# A helical minibinder against a bacterial thiamine pyrophosphate enzyme domain

The starting design is a 64-residue minibinder with three helices, the first two of which lie against the target, a bacterial thiamine pyrophosphate enzyme N-terminal TPP-binding domain-containing protein. All structures and outcomes here come from structure prediction, and nothing about binding has been measured.

Target sequence: MSANKITGRSAFLALLKDEGITHLFGNPGTTELPIMDALSEHTDLNYLMSMQESLVVYMAEGYSRASGKLSACNVHVAPGLGNAMGAIYAAKFANTPIIITAGQQELGHGLTEPLLYDSLVPMAEPLVKWAVEVTRLQDLPRIVRRAAKIAMTPPMGPVFISLPGDILNEEDALELGSRTRIQTKVCPTEET

Starting design: GLQLMADQVREMAEKGDPVAIPLIYAFYLWADNDAPSAGVDPKEVEEVYKELEELEKEYLEKNN

Helix 1 meets a strand of the target, with binder L4 against target M49 and binder Q8 resting on L48 while hydrogen bonding to the M49 backbone. Binder M5 reaches over to target M59. Helix 2 lays V19, P22, L23, A26, F27, L29, W30 and D34 across a largely hydrophobic surface that includes target F25, L55, Y58, M59, Y63 and A66.

Each design is compared with the parent, meaning the best design up to that point. Changes are always in the binder, and the residues they contact belong to the target.

## Design 1: M5D+D17E+A26S+N33S

M5 in helix 1 packs on target M59, and A26 in helix 2 on target Y58. Loop residue D17 only grazes target H23, as N33 does Y58. The design ranks lower than the parent.

D5 leaves M59 and hydrogen bonds to target S50, while E17 finds no lasting partner. S26 bonds to the backbone of Y58, and S33 also bonds to that residue. These new hydrogen bonds may not repay the loss of hydrophobic packing at position 5.

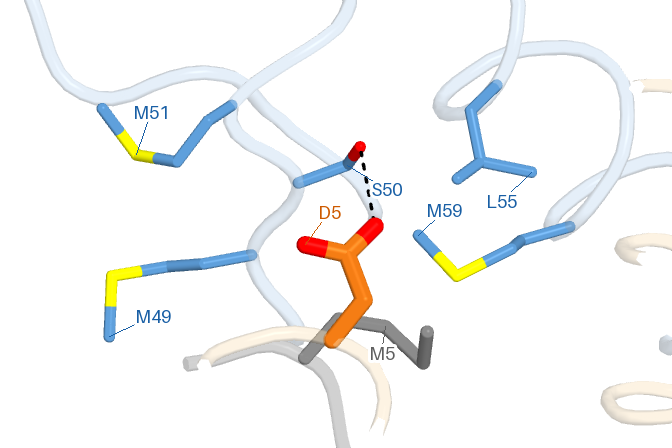
M5D near target M49, S50, L55 and M59, with the old side chain gray, the new one orange and target residues blue. Throughout, dashed lines are the polar contacts of just the one model drawn; the text goes by what most predictions agree on, which may be fewer bonds.

## Design 2: A26M+F27W

These neighbors in helix 2 touch target Y58 and L55, respectively. Enlarging both is predicted to diminish binding.

M26 extends to target E61 and G62, and W27 stays on L55. Helix 1 contacts shift too, as binder M5 gains L48 and binder L4 loses M49. The extra bulk may disturb how the binder is seated.

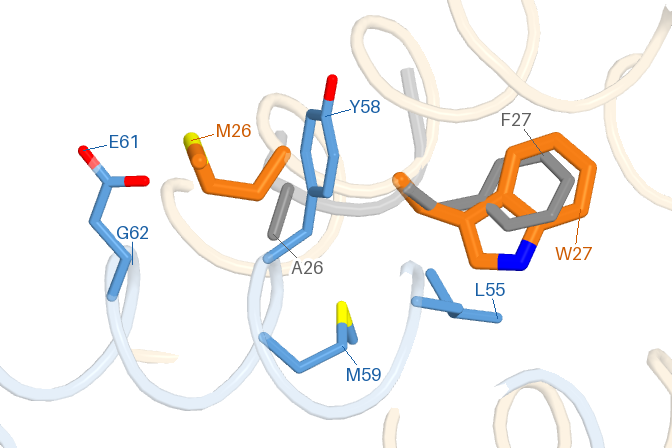
A26M+F27W with target L55, Y58, M59, E61 and G62.

## Design 3: M5F+W30F

M5 rests on target M59. W30, in helix 2, covers target Q52, S54, L55 and Y58 and hydrogen bonds to S54. The design is a better predicted binder and becomes the parent.

F5 spans both L55 and M59. F30 gives up S54 but keeps its other partners, and helix 2 adds packing elsewhere: binder P22 on G62, A26 on M59 and D34 on S54. A broader side chain at 5 and a smaller ring at 30 plausibly let the helices settle closer, though their contributions cannot be separated.

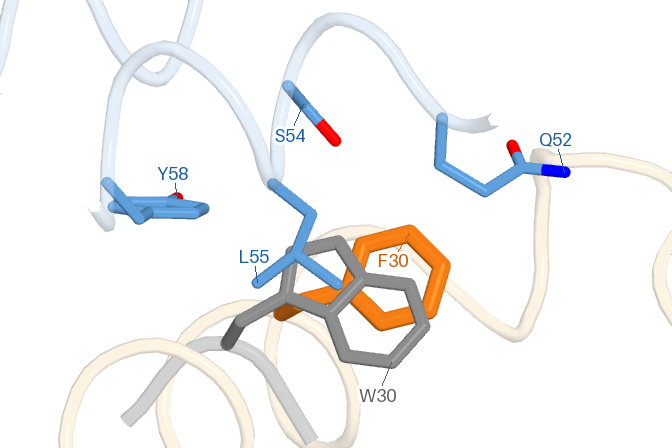
W30F with target Q52, S54, L55 and Y58.

## Design 4: F5L+Q8Y

In helix 1, F5 covers target L55 and M59, while Q8 packs on target L48 and M49 and bonds to the M49 backbone. This pair of changes ranks much lower.

The binder cannot be placed reliably, so new contacts are unknown. Leucine offers less surface than phenylalanine, and tyrosine is unlikely to reproduce the reach of the glutamine amide. Either could be responsible.

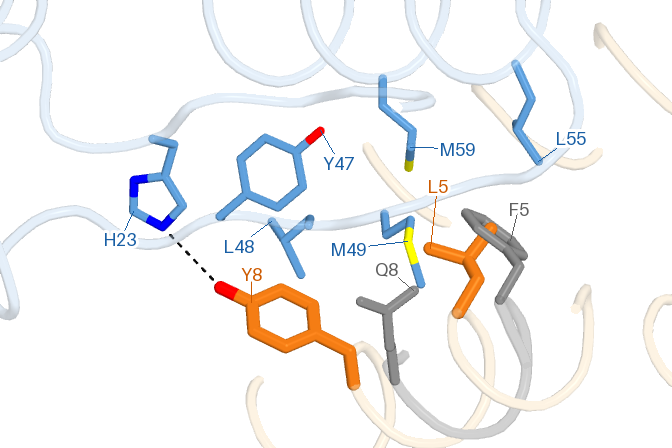
F5L+Q8Y near target L48, M49, L55 and M59.

## Design 5: P22E+F27Q+L29E+F30K

All these sites lie in helix 2. P22 touches target G62 and A66, F27 touches L55, L29 touches Y58, and F30 touches Q52, L55 and Y58. The design is predicted to bind far worse.

No dependable binding geometry emerges. Charged and polar groups are costly to remove from water, so putting them along a hydrophobic contact face probably undermines it.

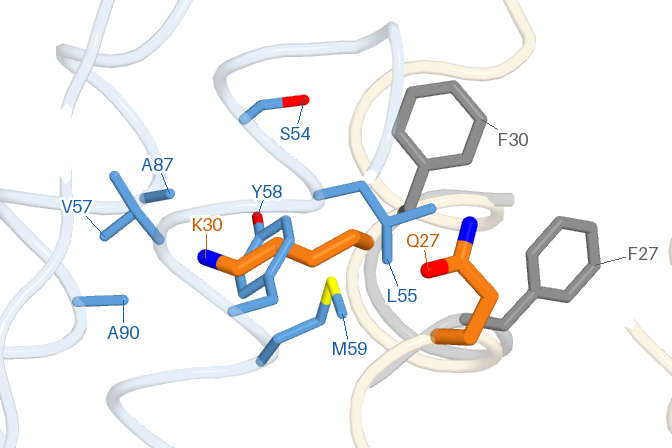
F30K and F27Q laid onto the parent's pose, near target S54, L55, Y58 and M59.

## Design 6: Q8I+P22Y+L23W+F30S

Q8 holds the target strand at L48 and M49. In helix 2, P22 meets target G62 and A66, L23 meets M59, and F30 meets Q52, L55 and Y58. Together the changes are predicted to diminish binding sharply.

The placement of the binder is uncertain. Isoleucine cannot make a side-chain hydrogen bond, serine leaves little of the packing surface at 30, and large rings at 22 and 23 may crowd the interface.

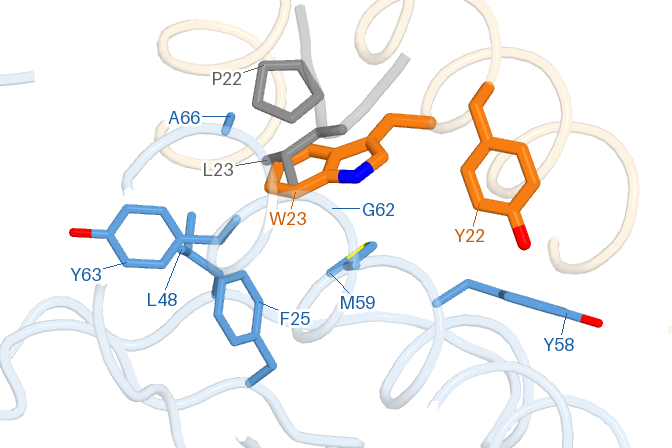
L23W and P22Y near target F25, M59, G62, Y63 and A66.

## Design 7: M12F+L29F

M12 in helix 1 lies on target L48, and L29 in helix 2 on target Y58. With phenylalanine at both, the design is a much poorer predicted binder.

F12 adds target H23 and N46 to its partners, F29 stays on Y58, and binder D34 loses its packing on S54. The contacts do not account for so large a drop, although a rigid ring may be a poor match for the polar H23 and N46.

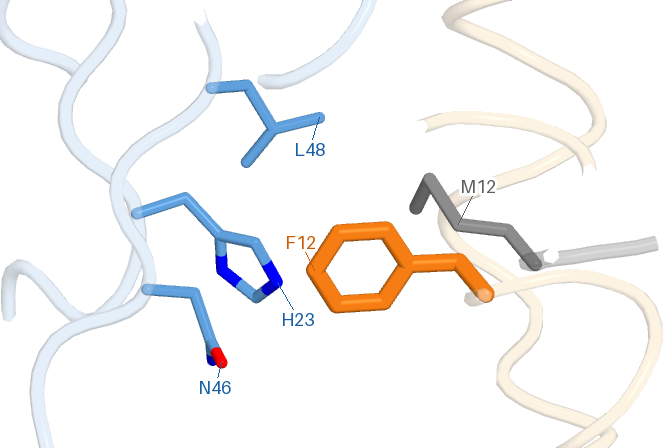
M12F with target H23, N46 and L48.

## Design 8: L4F+F5L+Q8R+A26E

In helix 1, L4 touches target M49, F5 touches L55 and M59, and Q8 grips L48 and M49. A26 in helix 2 sits against Y58 and M59. The result ranks far below the parent.

The prediction offers no trustworthy pose. Much of the helix 1 contact face is altered at once, and glutamate at 26 would put a negative charge against hydrophobic residues and near target E61, a likely penalty.

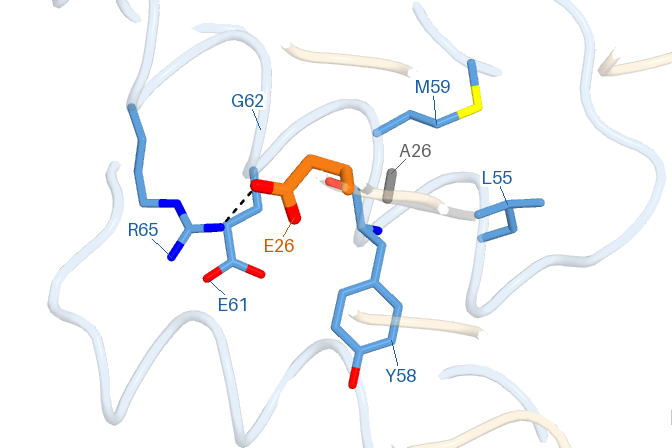
A26E near target Y58, M59, E61 and G62.

## Design 9: Q8M+P22A

Q8 contacts target L48 and M49, including the M49 backbone, and P22 covers target G62 and A66. Predicted binding is much worse for this design.

M8 retains only L48, and A22 only G62. Binder L4 also comes off M49. Methionine resembles glutamine in length but lacks its amide, so the lost hydrogen bond may loosen helix 1 while the smaller alanine weakens packing under helix 2.

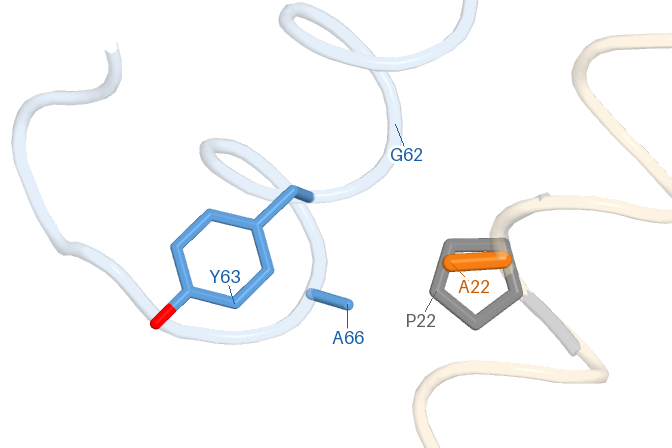
P22A with target G62, Y63 and A66.

## Design 10: F5V+A26F

F5 packs on target L55 and M59, and A26 on target Y58 and M59. Shrinking the first and enlarging the second gives a far poorer predicted binder.

The complex has no reliable arrangement. Valine probably cannot span the patch that F5 covers, and a ring at 26 may prop helix 2 away from the target. Size seems to matter here as well as hydrophobicity.

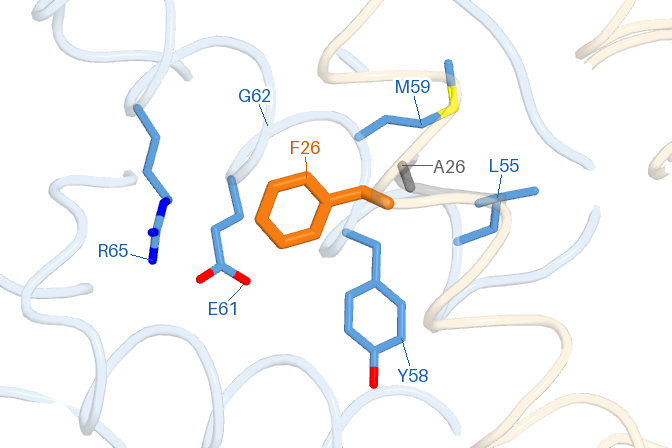
A26F near target L55, Y58, M59 and G62.

## Design 11: L29Y+A38Q

In helix 2, L29 rests on target Y58, and A38 just brushes target Q52. The design ranks about level with the parent, which is retained.

Y29 still packs on Y58, and Q38 hydrogen bonds to the backbone of target N83. The new bond brings no net gain, perhaps because it competes with water at the interface edge. Position 29 appears to have room for a ring, which casts suspicion on M12F in design 7.

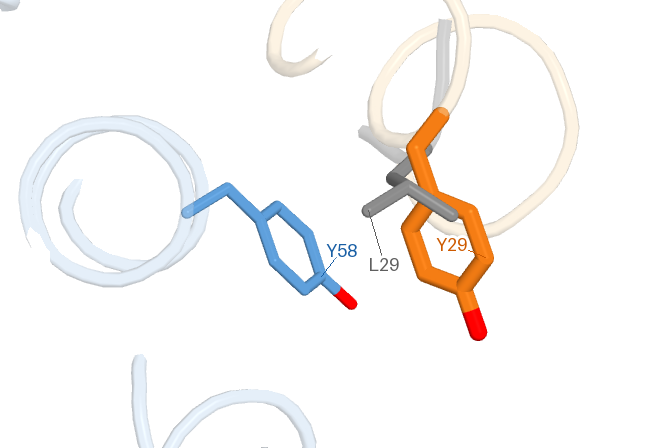
L29Y beside target Y58.

## Design 12: L29R+Y49R

L29 packs on target Y58, whereas binder Y49, in helix 3, has no persistent contact with the target. The changes are predicted to boost binding, and both pass into the new parent.

R29 keeps the Y58 packing and adds a salt bridge to target E61. Arginine suits such a site because its hydrocarbon stem can lie on a ring while its charged tip reaches an acid. This is the likelier source of the gain, though an indirect effect of R49, which stays off the target, is possible.

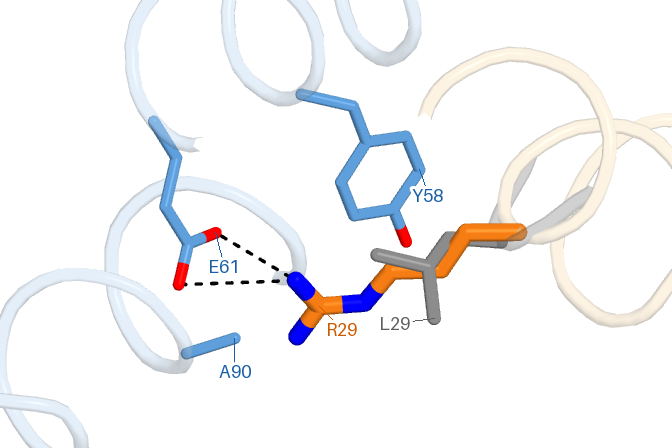
L29R with target Y58, E61 and A90.

## Design 13: M12H+P22A+A26S+R29K

M12 touches target L48, P22 touches G62 and A66, and A26 touches Y58 and M59. R29 packs on Y58 and pairs with E61. This combination ranks much lower.

H12 stays on L48, S26 adds a bond to the Y58 backbone, and binder V19 gains H23. A22 again loses A66. K29 preserves the salt bridge but lies near the like charge of target R65. Thinner packing and repulsion may both contribute, but the cost cannot be assigned to one change.

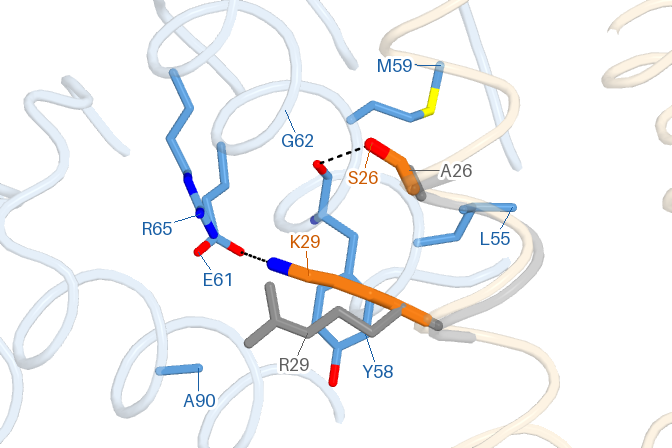
A26S and R29K near target Y58, M59, E61 and R65.

## Design 14: M12P+F27I

M12 lies on target L48, while F27 makes only marginal contact with target L55 in this parent. The design is predicted to bind much worse.

P12 has no stable target contact, and I27 remains marginal. Binder L4 loses M49, and binder D34 loses a hydrogen bond to S54. Proline lacks the backbone NH that a helix needs, so it may distort helix 1.

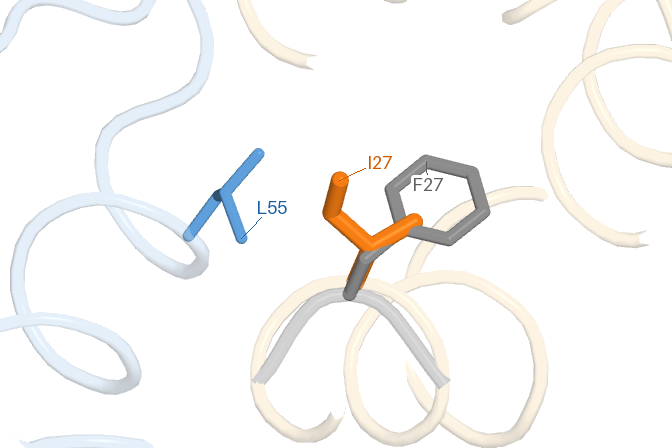
F27I beside target L55.

## Design 15: F27V+A38M

Both helix 2 residues touch the target only lightly, F27 at L55 and A38 at Q52. Replacing them is predicted to diminish binding greatly.

V27 packs on L55 and M38 on target N83, while binder Q8 loses L48. These contacts leave the size of the decline unexplained. One possibility is that F27 supports the binder's own fold, which the smaller, β-branched valine would do less well.

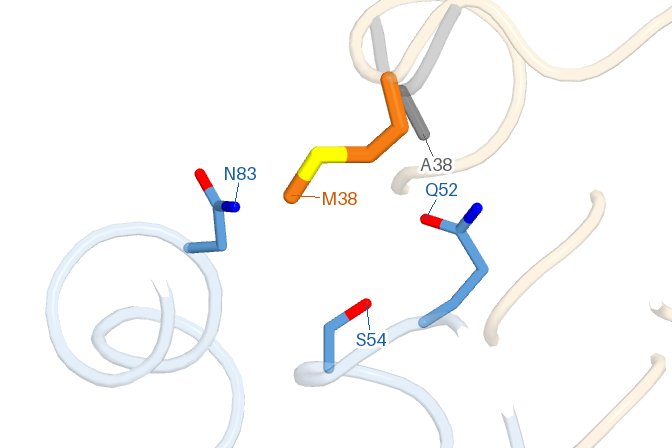
A38M near target Q52, S54 and N83.

## Design 16: M12Q+P36E+E54Q+L60Y

M12 packs on target L48. Binder P36 in helix 2, and binder E54 and L60 in helix 3, make no sustained target contact. The design ranks higher and takes over as parent with all these changes.

Q12 keeps L48 and hydrogen bonds to target N46. Nearby, binder D17 now bonds to H23 and N46, and binder V19 packs on H23, although the L4 contact with M49 and the D34 bond to S54 are lost. A flexible amide seems to suit this partly polar patch. The other new residues remain off the target but could help through the fold.

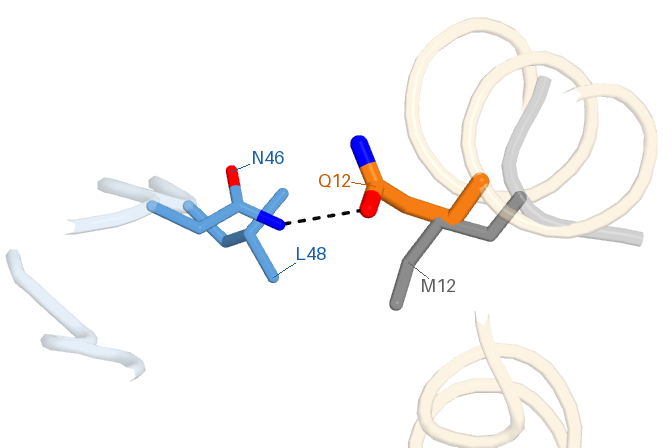
M12Q with target N46 and L48.

## Design 17: D17G+P22Y

Loop residue D17 hydrogen bonds to target H23 and N46, and P22 packs on target G62, Y63 and A66. The design is a poorer predicted binder.

G17 loses those bonds, and Y22 reaches only the partners proline already had. Binder Q12 loses its bond to N46, and V19 leaves F25 and L48. Binder L23 picks up L48, and R29 comes near target R65. Removing the aspartate probably unravels the local polar network, though the tyrosine may also shift the helix.

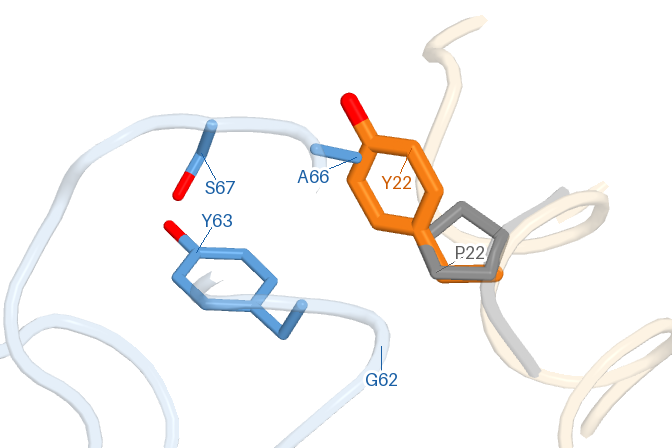
P22Y with target G62, Y63, A66 and S67.

## Design 18: P22H+R29H

P22 sits on target G62, Y63 and A66, while R29 packs on Y58 and forms its salt bridge with E61. With histidine at both sites, the design is predicted to bind worse.

H22 keeps the same partners, but H29 holds only Y58. Binder V19 loses Y63, and D34 regains its bond to S54. Histidine is shorter than arginine and mostly neutral, so the missing salt bridge is a plausible cause.

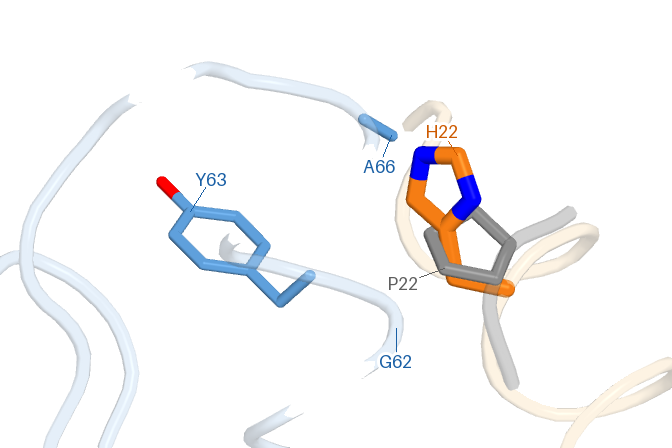
P22H with target G62, Y63 and A66.

## The best design

Design 16 is the best overall, ranking far higher than the start with a confidently predicted interface. It carries M5F+W30F, L29R+Y49R and M12Q+P36E+E54Q+L60Y.

Final sequence: GLQLFADQVREQAEKGDPVAIPLIYAFYRFADNDAESAGVDPKEVEEVRKELEQLEKEYYEKNN

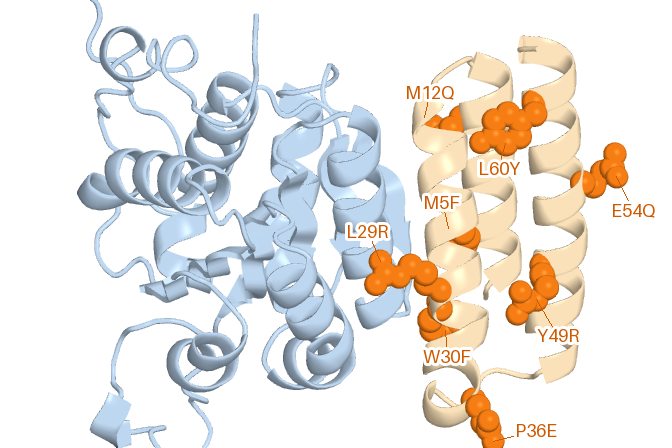
The whole final complex, with the target pale blue, the binder pale orange and side chains that differ from the start as orange spheres.

## What this target wants

The predictions favor a closely fitted hydrophobic center on target L55, Y58 and M59, covered by binder F5, L23, A26 and F30. Binder V19 and P22 extend it toward target F25, Y63 and A66. Phenylalanine is preferred at 5 and 30, compact proline at 22 and alanine at 26. F27 also seems worth keeping despite its slight contact.

Around that center, the predictions favor polar side chains with specific partners: binder Q8 for the target M49 backbone, Q12 and D17 for the N46 and H23 patch, R29 for Y58 and E61, and D34 for Y58.

Since changes were made in groups, these preferences are inferences. The predictions argue against charge in the hydrophobic center, smaller side chains at 5, bulk at 22 or 26, loss of the amide at 8 and proline within helix 1. Extra contacts alone are a poor guide, and the designs that rank higher add them while preserving the central packing.